Biochemist: A tryptophan stands out on the helical surface of this target, cytochrome c oxidase assembly factor 6 from Paragonimus.

The target sequence is: MNTKLLKKSGREKCWSARDVYWNCVTQILSQPENAQLTEPEVRKKCSKERELYEDACPGVWVTLFDQKREFELFKAQKFEEDLKSAMTGRRTG

The starting 93-residue minibinder is: SEEIQRTLDSLAKHMISANNSMKYMPPEPFIERFKELVEKSKKVTGLDVSKFEEYVEILRRNAGRKMIAMVLLLSFVSELIEMLLARLNKLEQ

Backbone model:
Amino acid sequence: MNTKLLKKSGREKCWSARDVYWNCVTQILSQPENAQLTEPEVRKKCSKERELYEDACPGVWVTLFDQKREFELFKAQKFEEDLKSAMTGRRTG
Amino acid sequence: SEEIQRTLDSLAKHMISANNSMKYMPPEPFIERFKELVEKSKKVTGLDVSKFEEYVEILRRNAGRKMIAMVLLLSFVSELIEMLLARLNKLEQ
Repeated sequence: MNTKLLKKSGREKCWSARDVYWNCVTQILSQPENAQLTEPEVRKKCSKERELYEDACPGVWVTLFDQKREFELFKAQKFEEDLKSAMTGRRTG
Repeated sequence: SEEIQRTLDSLAKHMISANNSMKYMPPEPFIERFKELVEKSKKVTGLDVSKFEEYVEILRRNAGRKMIAMVLLLSFVSELIEMLLARLNKLEQ
């Protein structure tokens, strides 16, 4: 595993490229015609942004950021479902 | 500076390891490793880590609720990473 982190300017370039990629992903998925796309399909539509992101960041940090994105989505889904259940928790019959 | 970078590397690896192992292992070993990394972060930065020491106690209280404990762990590790990155960026000015 890479044990040396980038210097400050390199970290800023890495963070920026990460944000560009995930903004591309978010923009694609915000469109109704794309709402059903799988992760591989969305990544392909943002392939240039993905390439730049992987080029700018050390591999371990790409792995970390990808996992963090997924864990944040899981967390939001779990808490939202709990709130929805509490608010609509009646059984209608 | 180099010790901070090594600590960041350890934190990133811990977050990745915890995320990959979440469904197979109990949270307690990951909580204790987080405690070790909080202590190391204090040692290498000199910063006040009392918030993270409280986080360790929160994790211990919730260890019996595996999913909650692991979600909190990933969030808290991410927060500590951000604190160390901010410190590293300041030292490199």

How do they meet?

Structural biologist: Binder helices 1 and 4 both reach that tryptophan, target Trp61, through Ala12 and Ile81. All structures and binding outcomes here come from computation, not measurement.

Biochemist: What happens in round 1, with D9T and L88Y?

Structural biologist: A large predicted loss. Asp9 in helix 1 originally rests on target Thr3, and Leu88 in helix 4 on target Arg11. The variant cannot be placed reliably, so the cause is unclear.

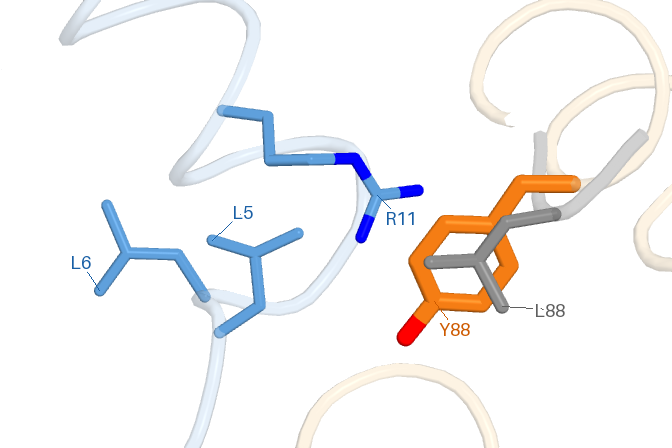
L88Y overlaid on the earlier pose, with the old side chain gray, the new one orange, and target Leu5, Leu6 and Arg11 blue. Each close-up shows one of several predicted models, with close polar atoms joined by dashes; the description keeps to bonds found in a majority of the models.

Biochemist: Round 2 tries A12F and I16L in helix 1.

Structural biologist: It is predicted to bind far more weakly. Ala12 starts against target Trp61, and Ile16 against target Thr63, Leu64 and Gln67. Phenylalanine might crowd the tryptophan, but there is no trustworthy pose to check.

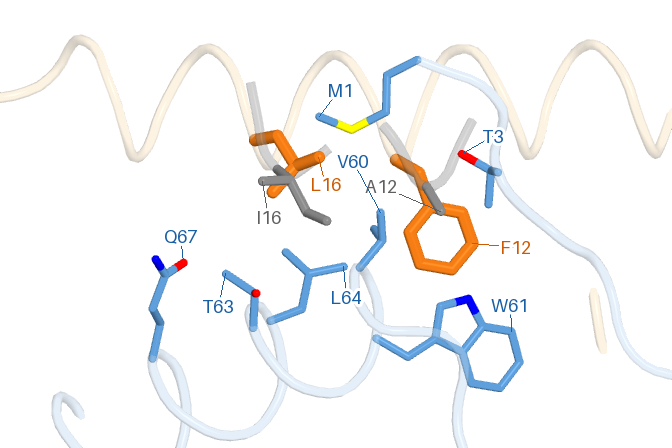
A12F and I16L beside target Trp61, Thr63, Leu64 and Gln67.

Biochemist: And N89I alone, in round 3?

Structural biologist: A poorer predicted binder. This helix 4 position trades contact with target Lys8 and a hydrogen bond to target Arg11 for packing against target Trp15. Binder Glu92 also loses its hydrogen bond to the target backbone. Asparagine's polar amide probably helps secure this end.

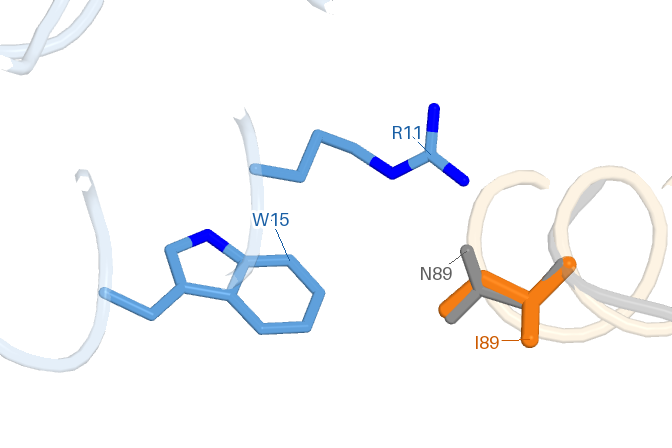
N89I near target Arg11 and Trp15, with the old binder overlaid on the new pose.

Biochemist: Round 4 pairs L8P with S75F.

Structural biologist: That is predicted to destabilize the complex greatly. Beforehand, Leu8 touches target Leu5 and Ser75 hydrogen-bonds to target Lys75; afterwards, no dependable arrangement emerges. Proline may disrupt helix 1, though either replacement could be responsible.

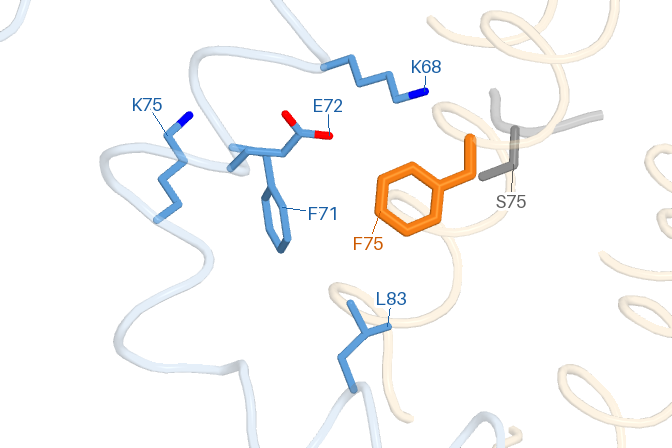
S75F among target Lys68, Phe71, Glu72 and Lys75.

Biochemist: What about E92Y in round 5?

Structural biologist: Predicted binding is about unchanged. At the end of helix 4, glutamate forms a salt bridge with target Arg11 and a hydrogen bond to the backbone of target Lys8. Tyrosine exchanges these for a backbone hydrogen bond with that arginine. New contacts elsewhere, including binder Asp9 with target Trp61, may compensate. The start remains the running best.

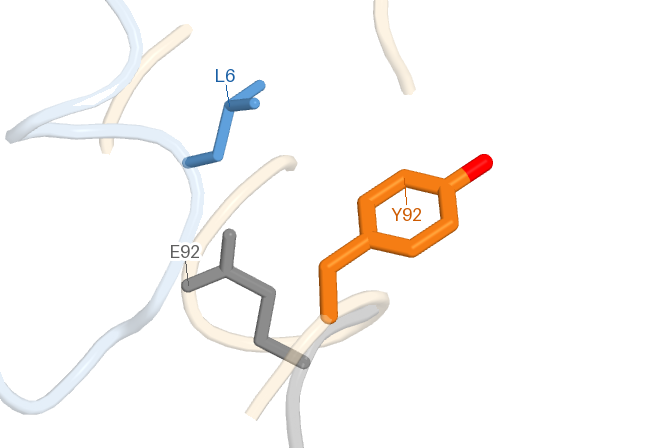
E92Y near target Leu6, with the old binder superimposed.

Biochemist: Round 6 brings I16P and S75L.

Structural biologist: A predicted loss. Leu75 swaps a hydrogen bond for packing against target Lys68 and Phe71. Pro16 only grazes target Gln67, which loses its hydrogen bond with binder Asn19. Proline lacks the backbone hydrogen that helices depend on, so local distortion is plausible.

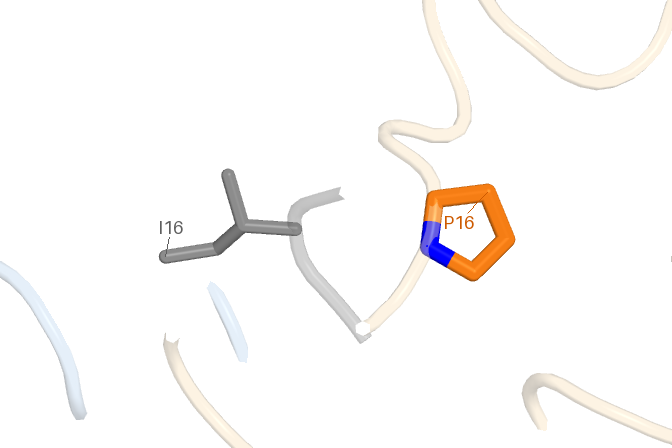
I16P, with the old binder overlaid on the new pose.

Biochemist: How do N20T and S75Y fare in round 7?

Structural biologist: The variant is predicted to bind more weakly. Hydrogen bonds from binder Asn20 to target Gln67 and binder Ser75 to target Lys75 both disappear. Thr20 scarcely reaches its partner, while Tyr75 lies against target Glu72. Either lost bond could matter.

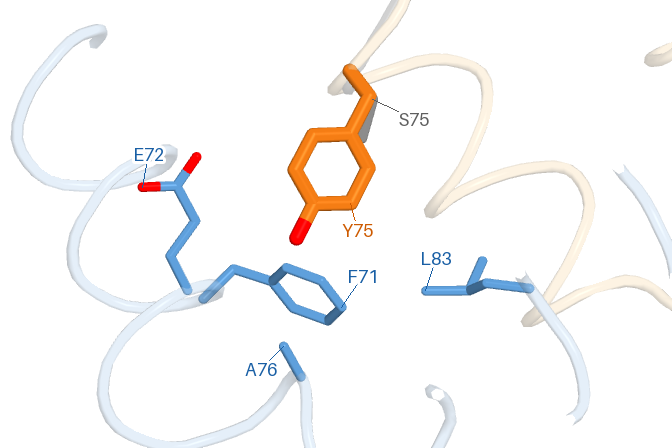
S75Y near target Phe71, Glu72 and Ala76, with the old binder superimposed.

Biochemist: Round 8 tries D9E and E92D.

Structural biologist: A predicted gain, making this the running best. The shorter Asp92 keeps the salt bridge to target Arg11 and the backbone bond to target Lys8. Glu9 leaves target Thr3 and makes only glancing contacts. Binder Ile16 now reaches target Val60, and binder Ser78 hydrogen-bonds to target Lys68. The fit may improve overall, but neither replacement can be credited alone.

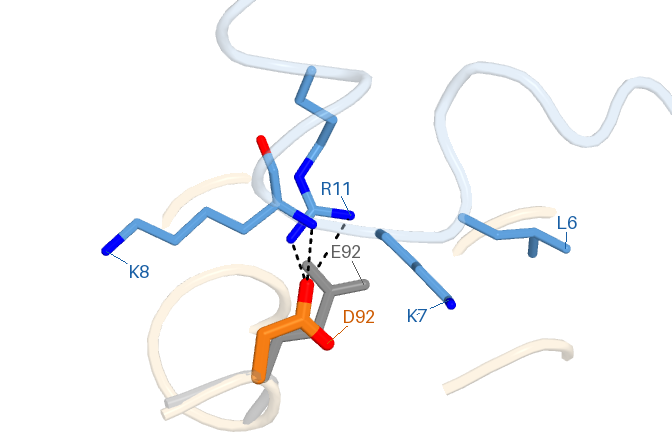
E92D beside target Lys8 and Arg11, with the old binder superimposed.

Biochemist: On that background, what do S75T and L85F do in round 9?

Structural biologist: They are predicted to stabilize the complex, and both carry forward. In helix 4, Leu85 touches target Trp15, whereas Phe85 spans target Leu5, Arg11, Trp15 and Trp61. Its broad ring seems suited to this tryptophan-lined patch. Thr75 also restores the hydrogen bond to target Lys75, absent in the round 8 design, so both may contribute.

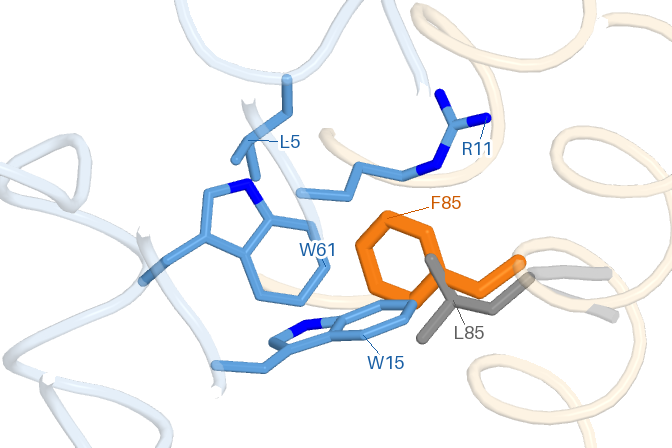
L85F among target Leu5, Arg11, Trp15 and Trp61.

Biochemist: Round 10 combines I16E and F85L.

Structural biologist: A much poorer predicted binder. Glu16 holds on to target Gln67 but abandons target Val60, Thr63 and Leu64, a mostly nonpolar patch that probably disfavors charge. Leu85 retains both tryptophans but loses target Leu5 and Arg11.

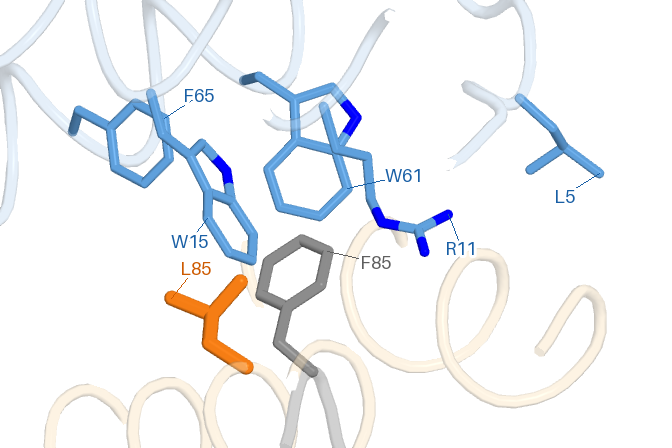
F85L with target Leu5, Arg11, Trp15, Trp61 and Phe65.

Biochemist: And I16T with F85Y, in round 11?

Structural biologist: The predicted loss is large. Thr16 hydrogen-bonds to target Gln67 but gives up isoleucine's other packing, and binder Asn19 loses its own bond to that glutamine. Tyr85 keeps its neighbors except target Leu5. Added polarity at either position could be costly.

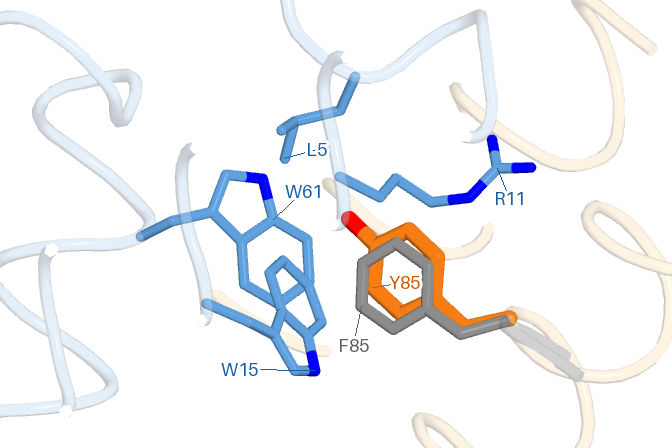
F85Y beside target Leu5, Arg11, Trp15 and Trp61.

Biochemist: Round 12 has I16M and N19L.

Structural biologist: It is predicted to bind much more weakly. Met16 still covers target Val60, Thr63 and Leu64 but misses target Gln67. Leu19 only brushes that glutamine, and its side chain cannot replace asparagine's hydrogen bond. Loosening the hold on Gln67 is a likely cause.

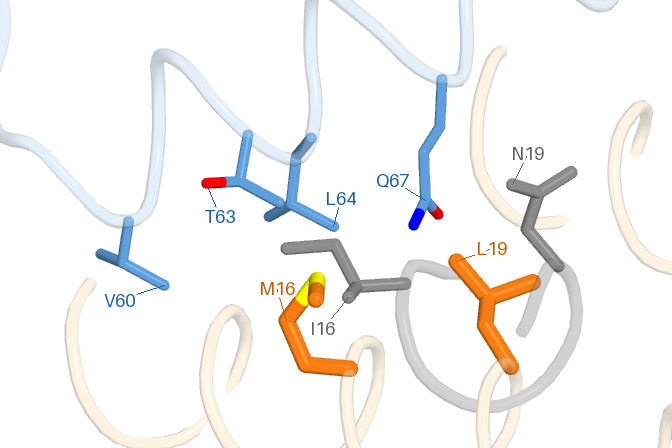
I16M and N19L facing target Val60, Thr63, Leu64 and Gln67.

Biochemist: What of E9L and L74I in round 13?

Structural biologist: Essentially no predicted change, so neither is kept. Binder position 9 shifts from target Met1 to target Val60, and Ile74 meets target Phe71 as leucine does. Both positions appear to have some latitude.

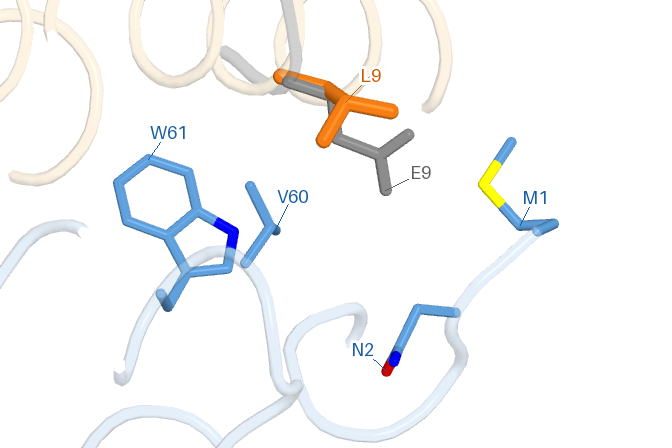
E9L near target Met1, Asn2, Val60 and Trp61.

Biochemist: Round 14 puts L74G and L88P into helix 4.

Structural biologist: They are predicted to destabilize the complex severely. The leucines lie against target Phe71 and Arg11, respectively, and the variant has no reliable placement. Glycine and proline both tend to weaken helices, so the fold may suffer along with the packing.

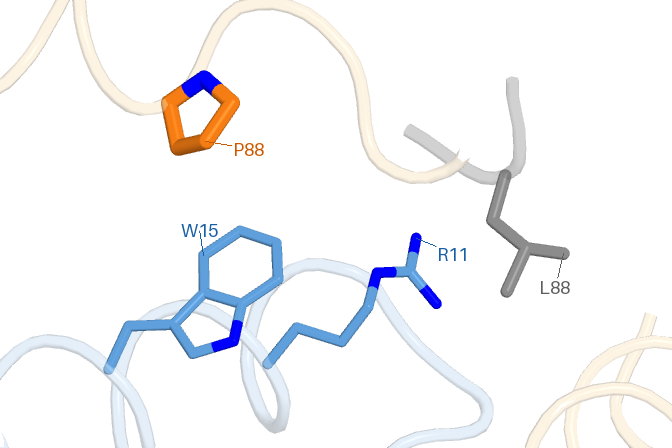
L88P overlaid on the earlier pose, near target Arg11 and Trp15.

Biochemist: How about R6Y and I16F in round 15?

Structural biologist: A large predicted loss. In helix 1, Arg6 hardly meets target Met1, while Tyr6 rests on target Thr3 and Leu5. Phe16 keeps all of isoleucine's partners, and contacts around binder Gln5 rearrange. These contacts do not explain so large a drop.

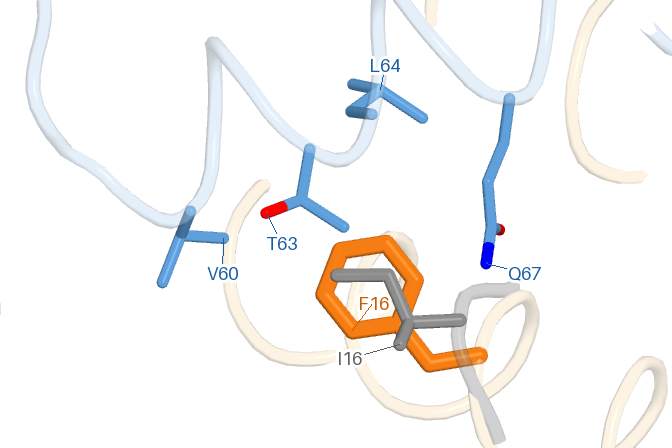
I16F against target Val60, Thr63, Leu64 and Gln67.

Biochemist: Round 16 tries M15F.

Structural biologist: It is predicted to bind more tightly and becomes the running best. In the round 9 design, Met15 contacts target Leu64 and Lys68. Phe15 keeps both and adds target Gln67 and Phe71. This lone helix 1 replacement earns the credit, probably because a rigid ring fills that space better than a flexible chain.

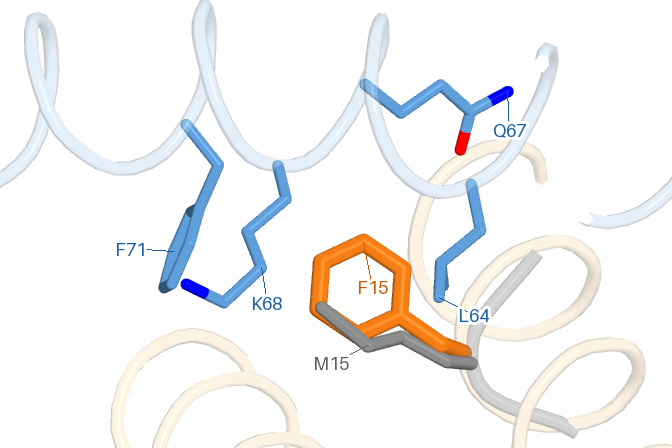
M15F among target Leu64, Gln67, Lys68 and Phe71.

Biochemist: Which design is best overall?

Structural biologist: The round 16 design, carrying D9E, M15F, S75T, L85F and E92D. It is a far better predicted binder than the start, with a confidently modelled interface.

Its sequence is: SEEIQRTLESLAKHFISANNSMKYMPPEPFIERFKELVEKSKKVTGLDVSKFEEYVEILRRNAGRKMIAMVLLLTFVSELIEMLFARLNKLDQ

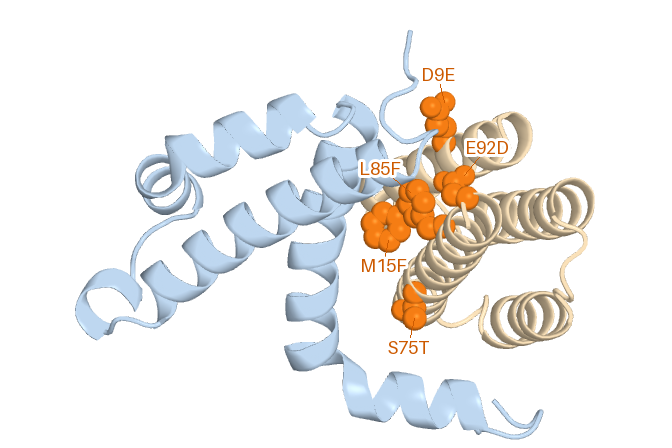
The final complex, with the target pale blue, the binder pale orange, and side chains that differ from the start as orange spheres.

Biochemist: So what does this target want from a binder?

Structural biologist: The predictions favor phenylalanine at binder position 15, against target Leu64 and Phe71, and at 85, against target Trp15 and Trp61. They favor keeping Ala12 small, Ile16 unchanged, and aliphatic side chains at 74 and 88. Binder Ile68, Val71, Leu72 and Phe76 extend the nonpolar contact toward target Phe79, Leu83 and Met87, though no round tests them.

Among polar contacts, they favor binder Asn19 and Asn20 for target Gln67, a small hydroxyl side chain at 75 for target Lys75, and binder Asn89 and Asp92 for target Arg11, although position 92 tolerates tyrosine.

They disfavor proline or glycine in the contact helices, bulk at 75, and hydrophobic replacements for the hydrogen-bonding asparagines. Most of this, including everything about position 16, rests on paired replacements; the cleanest evidence supports binder Phe15 and Asn89.